# Tuning a nanobody against a DUF4911 domain-containing protein

A methionine on one strand of the target sat at the heart of this site, pressed against the nanobody's framework and the bases of its first two CDRs. Tyrosines flanked it, and charged patches lay farther out. The target was a DUF4911 domain-containing protein (possibly just one domain of it), and the binder was a 126-residue VHH.

Target sequence: MWIRSQDKEVLTNGDIIYYCHKYGMYTEIRCGKAGISDDYDLVLAAYSTKEKALKVLDEIQKLIYDYQLGGVFQMPQDDEVEA

Starting nanobody: EVQLVESGGGLVQAGDSLRLSCTASGRNLNILLHAWFRQAPGKEREFVSVIIEKLGFKDYADSVRGRFSISADSAKNTVYLQMNSLKPEDTAVYYCAVETRDYDPDIGRYIETLHWGQGTQVTVSS

In silico complex, binder last:
Amino acid sequence: MWIRSQDKEVLTNGDIIYYCHKYGMYTEIRCGKAGISDDYDLVLAAYSTKEKALKVLDEIQKLIYDYQLGGVFQMPQDDEVEA
Amino acid sequence: EVQLVESGGGLVQAGDSLRLSCTASGRNLNILLHAWFRQAPGKEREFVSVIIEKLGFKDYADSVRGRFSISADSAKNTVYLQMNSLKPEDTAVYYCAVETRDYDPDIGRYIETLHWGQGTQVTVSS
């Protein structure tokens, strides 16, 4: 499955997709590759809350479960996510 | 090594507007985000607003949403906070913050560090 970043400037099939909360301000979703230093991780999106970021990760998980791995997932904008 | 210069604070009446600015300077700046925080007397420092220009992302604390607007000029390493419809409750020292990504030779890795300005006083009288 391919993922396009929120700013649409990155398209990746990274191995590790995770969130991190930054400074009490917002949450990022990042993407890394197994065996590659996390210095090279990509920022895919920023969300105003942890709950929004987790909802987006749940949607990606559902696409994996539903065997929809041939498509491209567009990371939604913050205001497009309701959590 | 990162220096932040805030300006635009002052004393105003309720309902007035102010525009804060903050310019970052230093060698090899790799700024990832700009933010504003504030601290009222006797209170904890609280988040006001953030902008991540590369992602087109902005956010605001609920207490200022709809009244404050953040913007950035990356060519000048400057962030602005337009504060409209000011209330006495907005009285605080306003701090500029920037996140940079720098190589840390002690650990041999890049780290992200949040840098703080010295603050500018905003006072809103009724």

Nothing here was tested at the bench: the structures and all changes in binding were computed. A script picked the mutations, and each step was built on and compared with the best design up to then, the current lead. Numbering is sequential along each chain and follows no antibody scheme.

## CDR2 and the surface beside target D7

Step 1 combined I52D and L55D in the binder's CDR2. I52 had rested against target Y26, and L55 against target D7 and A46. In this variant, predicted recognition of the target was far poorer than in the starting design. No reliable binding pose emerged. Putting two carboxylates where greasy side chains had been, one of them next to an acid on the target, was probably costly, though this step could not apportion the blame.

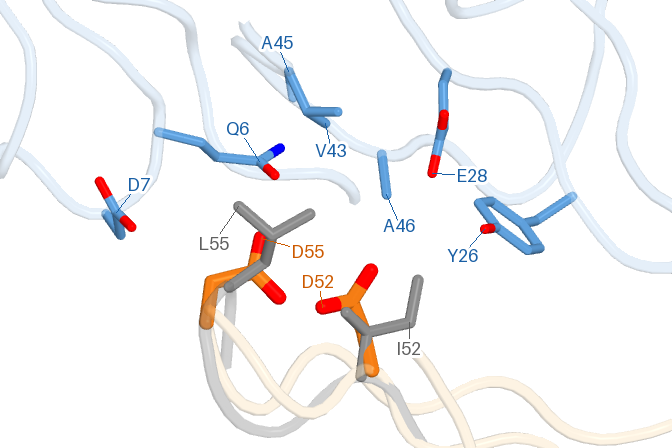
I52D and L55D overlaid on the earlier design's pose near target D7, Y26 and A46, with old side chains gray, new ones orange and target residues blue. Here and below, any dashes link polar atoms that lie close in one sampled model; some don't hold up in repeat predictions, and the text doesn't count them.

Step 2 tried L55Q, exchanging the leucine beside target D7 and A46 for a neutral amide. Predicted affinity fell relative to the current lead, still the starting design. The glutamine only grazed target Q6, D7, V43, L44, A45 and Q77. Much of that patch was nonpolar, so an amide likely gave up water without gaining a snug fit.

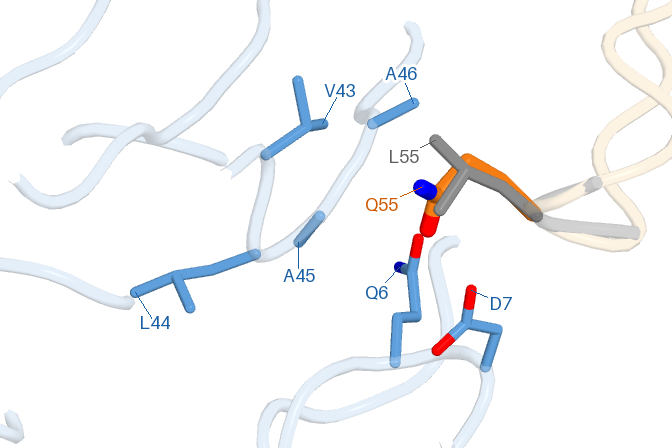
L55Q near target Q6, D7 and V43 through A46.

Step 3 made L55D alone, at that same contact with target D7 and A46. It was expected to weaken binding severely, and the complex could not be modelled with confidence. This mutation was therefore enough for a loss like that in step 1, plausibly through repulsion from D7 and the cost of burying a charge. The effect of I52D alone remained unknown.

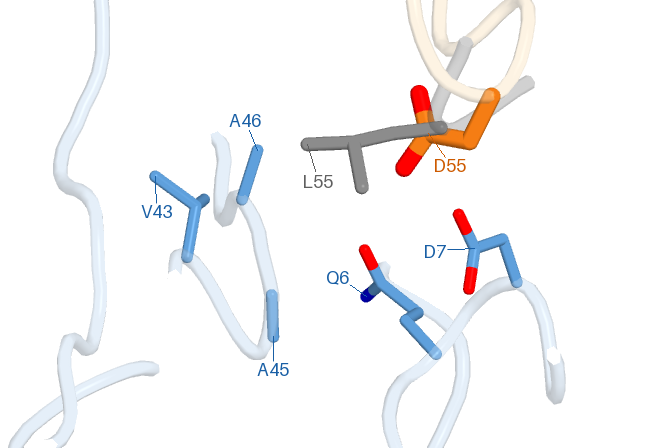
L55D overlaid on the earlier design's pose, with target Q6, D7, V43, A45 and A46.

Step 4 was L55F, which put an aromatic ring in place of the leucine touching target D7 and A46. Judged against the current lead, the variant's modelled hold on the target was firmer, and F55 was carried forward. The ring lay across target Q6, D7, V43, L44 and A45. A broad hydrophobic side chain apparently covered the patch that glutamine had only skimmed.

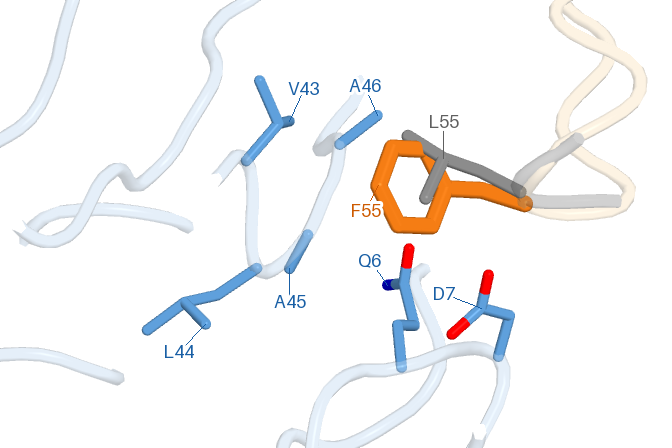
L55F beside target Q6, D7, V43, L44, A45 and A46.

## The CDR3 contacts, with a return to CDR2

Step 5 shortened a CDR3 acid with E99D. E99 had formed a salt bridge with target K22, and had both hydrogen-bonded to and leaned on target Y23. If I had to sum up the prediction in a word, it'd be better, and D99 joined the current lead. The aspartate kept all of those interactions, while binder Y110 gained contact with target Y40. A shorter acid may have let the loop settle more closely, but the contacts at position 99 did not explain the gain by themselves.

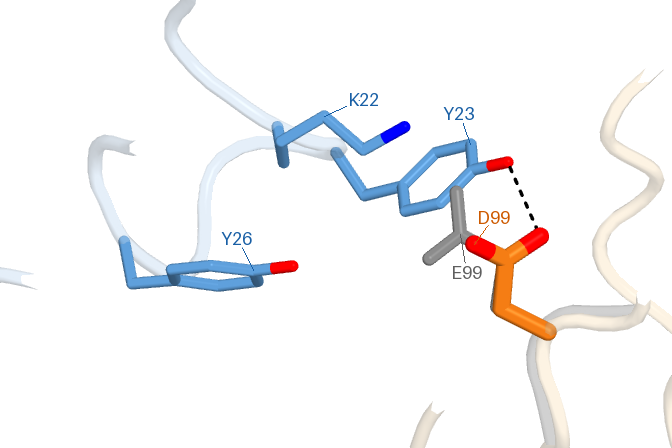
E99D with target K22, Y23 and Y26.

Step 6 paired Y110N with L114I, both in CDR3. Y110 had lain against target D39 and Y40, with its backbone hydrogen-bonded to D39, and L114 had touched target Y23. Computed recognition was much poorer than in the current lead. N110 kept the backbone bond but lost the ring's packing, while I114 still reached Y23. Elsewhere, binder R101 came against target D39, and binder F55 lost target A45. I suspected the missing ring, but neither mutation was tested alone.

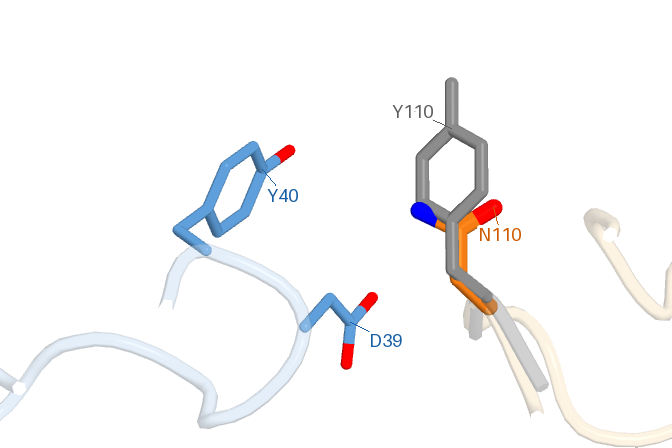
Y110N next to target D39 and Y40.

Step 7 went back to CDR2 with F55H, changing the ring that covered target Q6, D7 and V43 through A45. Predicted affinity dropped sharply, and no trustworthy pose was found. Histidine is aromatic too, but smaller and much more polar. Taken with the glutamine and aspartate variants, this suggested that position 55 needed hydrophobic bulk and that a ring alone was not enough.

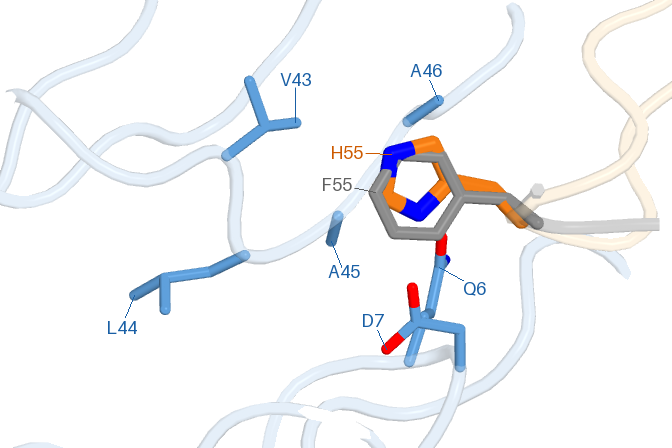
F55H with target Q6, D7 and V43 through A46.

Step 8 introduced E112Q in CDR3, where the glutamate had made salt bridges to target K22 and R30. The mutation was expected to weaken binding greatly. Q112 managed only a hydrogen bond to K22, and binder D99 lost its own salt bridge to that lysine. Binder F55 also slipped off target A45 and binder R109 off target D39, although binder L33 gained target Y23. Since glutamine has nearly the shape of glutamate, the missing charge was the likely cause.

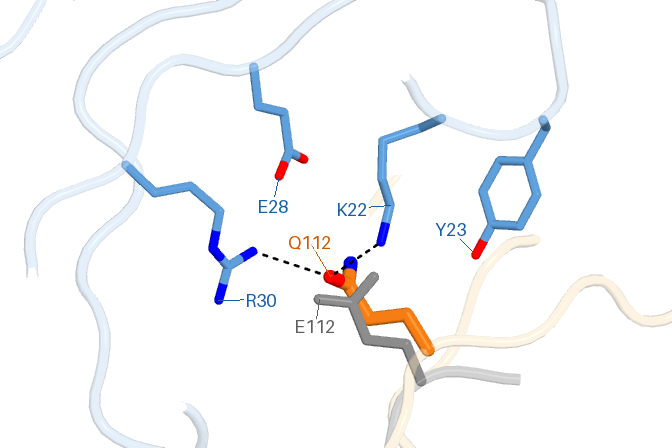
E112Q among target K22, Y23, E28 and R30.

## Around target Y26 and D39

Step 9 combined L33S in CDR1 with R101K in CDR3. L33 had contacted target M25 and Y26, and R101 had hydrogen-bonded to the backbone of target D39. Against the current lead, the modelled grip was firmer, so both mutations were kept. S33 touched Y26 but no longer M25, K101 preserved the backbone bond, and binder V50 picked up contact with Y26. The smaller residue at 33 may have given that tyrosine room to settle, though neither mutation could be credited separately.

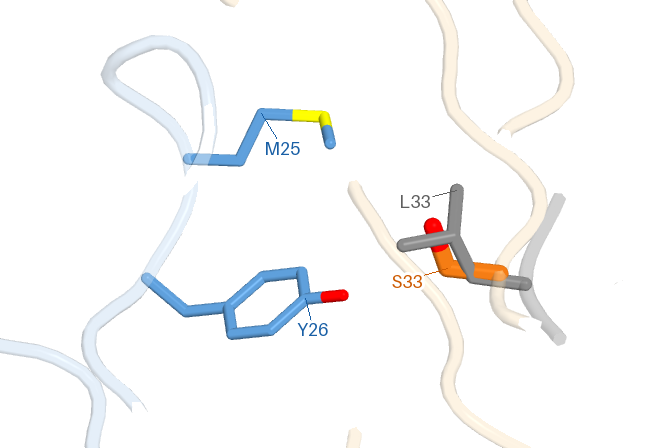
L33S beside target M25 and Y26.

Step 10 was I52V, trimming one carbon from the CDR2 side chain that met target Y26. In a word, the prediction was neutral, and the current lead kept I52. Valine still reached Y26, so the extra carbon seemed to contribute little.

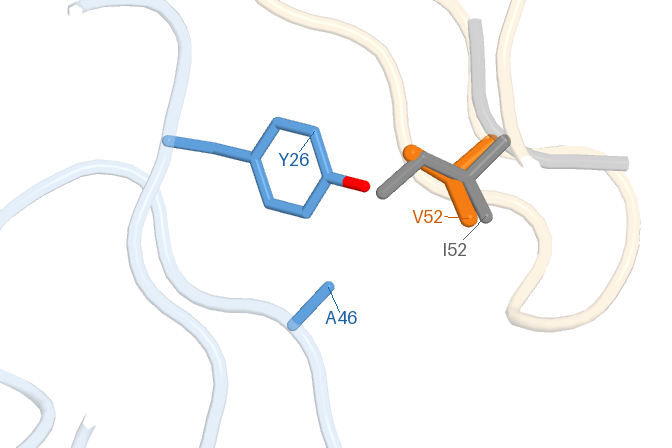
I52V near target Y26 and A46.

Step 11 brought together F57Y in CDR2 and R109L in CDR3. F57 had sat against target Y26, Y47, S48 and D78. R109 had hydrogen-bonded to target S37, formed a salt bridge with D38 and rested on D39. Predicted recognition was far poorer than in the current lead.

Y57 kept its neighbours and added a hydrogen bond to the S48 backbone, and binder S33 gained one to Y26. L109, however, only brushed S37 and D39, and binder Y110 lost its packing against D39. Removing a positive charge from this acidic stretch looked like the more probable cause, but the pairing left that unproven.

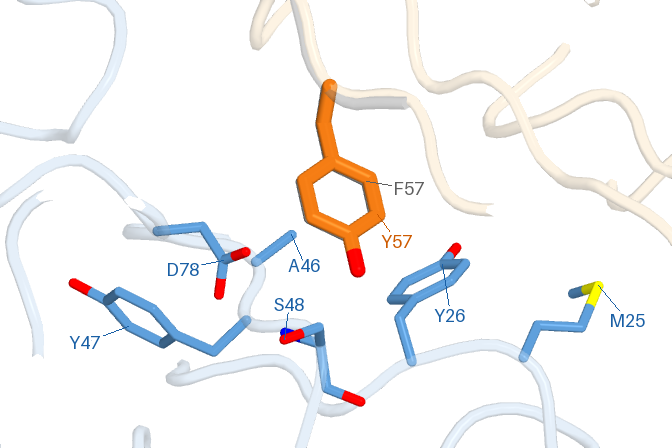
F57Y with target Y26, Y47, S48 and D78 among its neighbours.

## Along CDR1 and CDR3

Step 12 made T100V, at a CDR3 position with no consistent target contact. Predicted affinity stayed level, and the mutation was not kept. Valine made no steady contact either. Binder S33 gained a hydrogen bond to target Y26, and the backbone of binder E112 gained one to target Y23, but E112 also came close to the like charge of target E28. These shifts brought no evident net benefit.

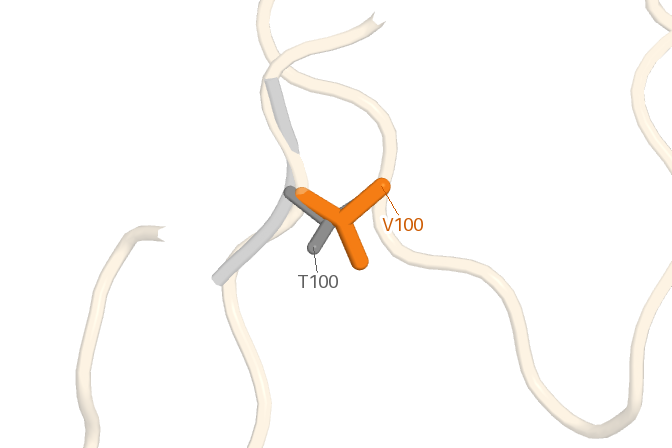
T100V, with no target residue close enough to be drawn.

Step 13 tried N28G in CDR1, where the asparagine had no lasting contact with the target. It was expected to leave binding about as it was, and the current lead stood. Glycine also stayed clear of the target, which probably explained the indifference. Binder E112 again approached target E28.

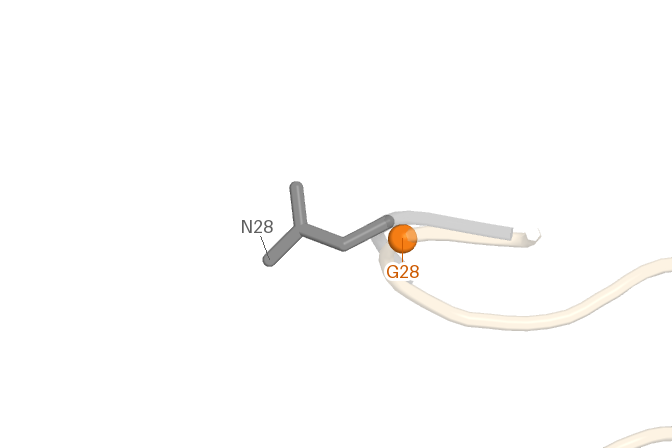
N28G, with no target residue within drawing range.

Step 14 was A35P, at the end of CDR1, where alanine had made only glancing contact with target M25. The variant's computed hold was looser than the current lead's. Proline actually sat more fully against M25, and binder S33 hydrogen-bonded to target Y26, so the contacts did not account for the loss. Proline lacks a backbone NH and restricts the chain, which may have strained this part of the nanobody.

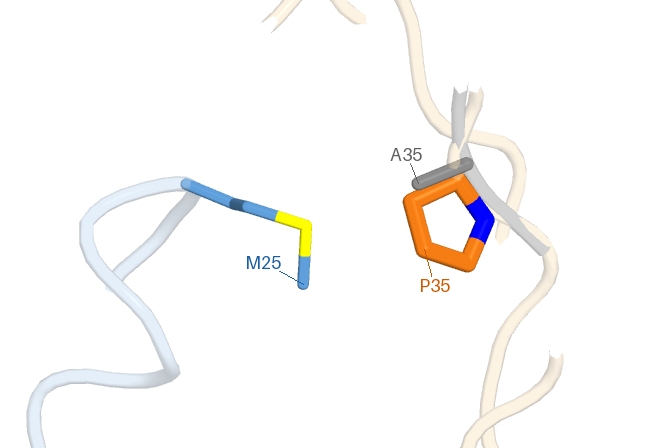
A35P next to target M25.

Step 15 changed another CDR3 residue without a steady target contact, through I107L. My one-word summary of the prediction would be neutral, and I107 stayed. Leucine found no regular partner either. Binder S33 lost contact with target Y26 and binder R109 lost its hydrogen bond to target S37, suggesting that neither interaction was decisive.

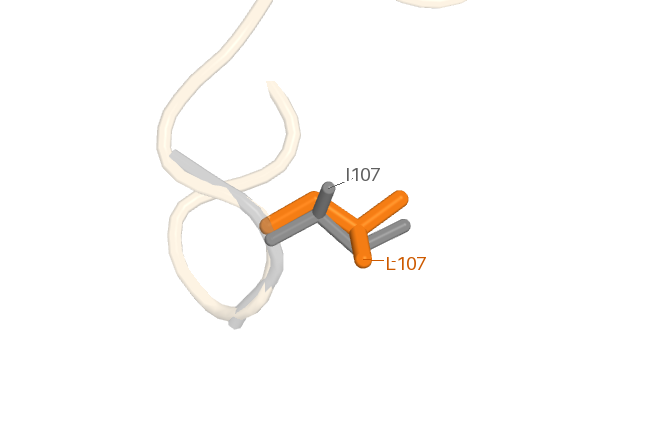
I107L, with no target residue near enough to show.

Step 16 removed a charge with D106S, replacing a CDR3 aspartate that had not consistently engaged the target. Modelled recognition was about equal to that of the current lead, which was retained. Serine was likewise unengaged, so this charge appeared to matter little to the interface.

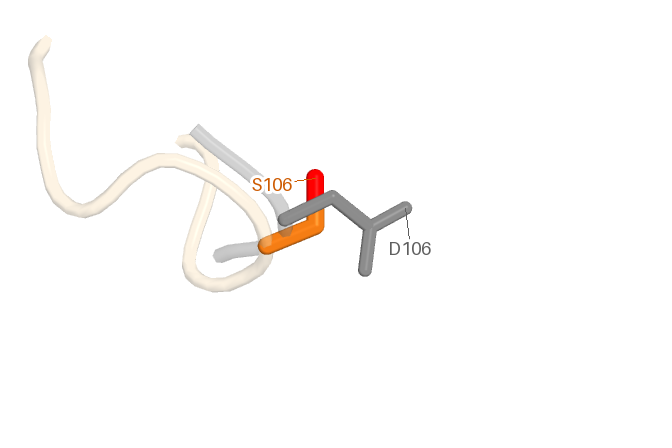
D106S, without any target residue close enough to appear.

## Facing target K22 and R30

Step 17 made E112I, placing a branched hydrophobic residue where the binder's glutamate had bridged target K22 and R30. Predicted affinity fell steeply, and the variant had no dependable pose. Isoleucine could offer the two basic side chains neither a countercharge nor a hydrogen bond, which was probably the trouble.

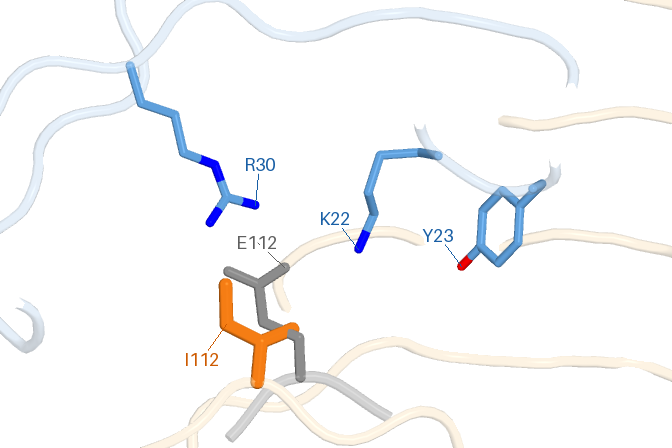
E112I with target K22, Y23 and R30.

Step 18 tried E112L at the same salt bridges to target K22 and R30. It was expected to weaken binding drastically, and again the binder could not be placed with confidence. Glutamine, isoleucine and leucine differ in shape and polarity, yet all fared badly in the models, pointing to the negative charge as what counted.

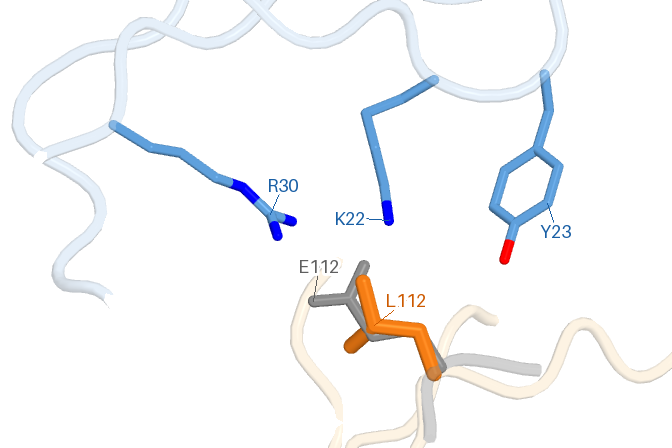
E112L overlaid on the earlier design's pose, near target K22, Y23 and R30.

## The assembled interface

The best design overall came from step 9 and carried L33S, L55F, E99D and R101K. Its predicted binding was far better than the starting nanobody's, and its interface was modelled with confidence.

Final nanobody: EVQLVESGGGLVQAGDSLRLSCTASGRNLNILSHAWFRQAPGKEREFVSVIIEKFGFKDYADSVRGRFSISADSAKNTVYLQMNSLKPEDTAVYYCAVDTKDYDPDIGRYIETLHWGQGTQVTVSS

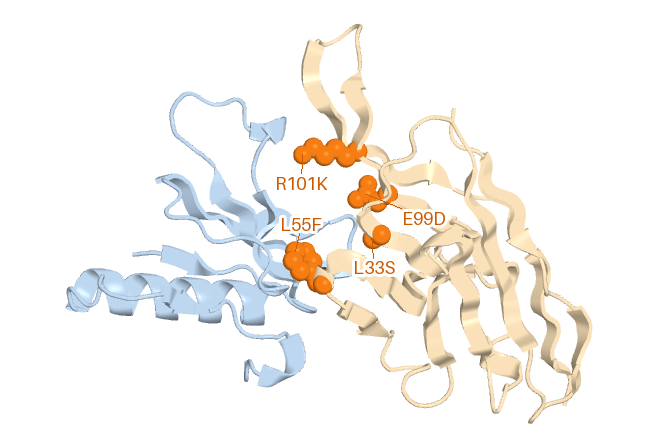
The whole final complex, with the target pale blue, the binder pale orange and side chains that differ from the start as orange spheres.

The predictions favored a hydrophobic centre with matched charges around it. Binder F37, F47 and V50 surrounded target M25, while binder S33, V50, I52 and F57 met target Y26. Positions 37, 47 and 50 were never varied, so their role rested on contacts alone. Position 52 accepted valine as well as isoleucine, and position 55 did best with a large nonpolar ring over target Q6, D7 and V43 through A45, next to binder K54's salt bridge with D7.

In CDR3, the models favored acids facing the target's basic patch: glutamate at 112 for K22 and R30, and aspartate over glutamate at 99 for K22 and Y23. The target's stretch from S37 to Y40 appeared to suit an arginine at 109, an aromatic ring at 110 and a basic hydrogen-bond donor at 101, although that evidence, like the case for serine at 33, came from paired mutations. The changes tried at 28, 100, 106 and 107 made little predicted difference. The predictions argued against polar or acidic residues at 55, proline at 35 and any loss of the negative charge at 112.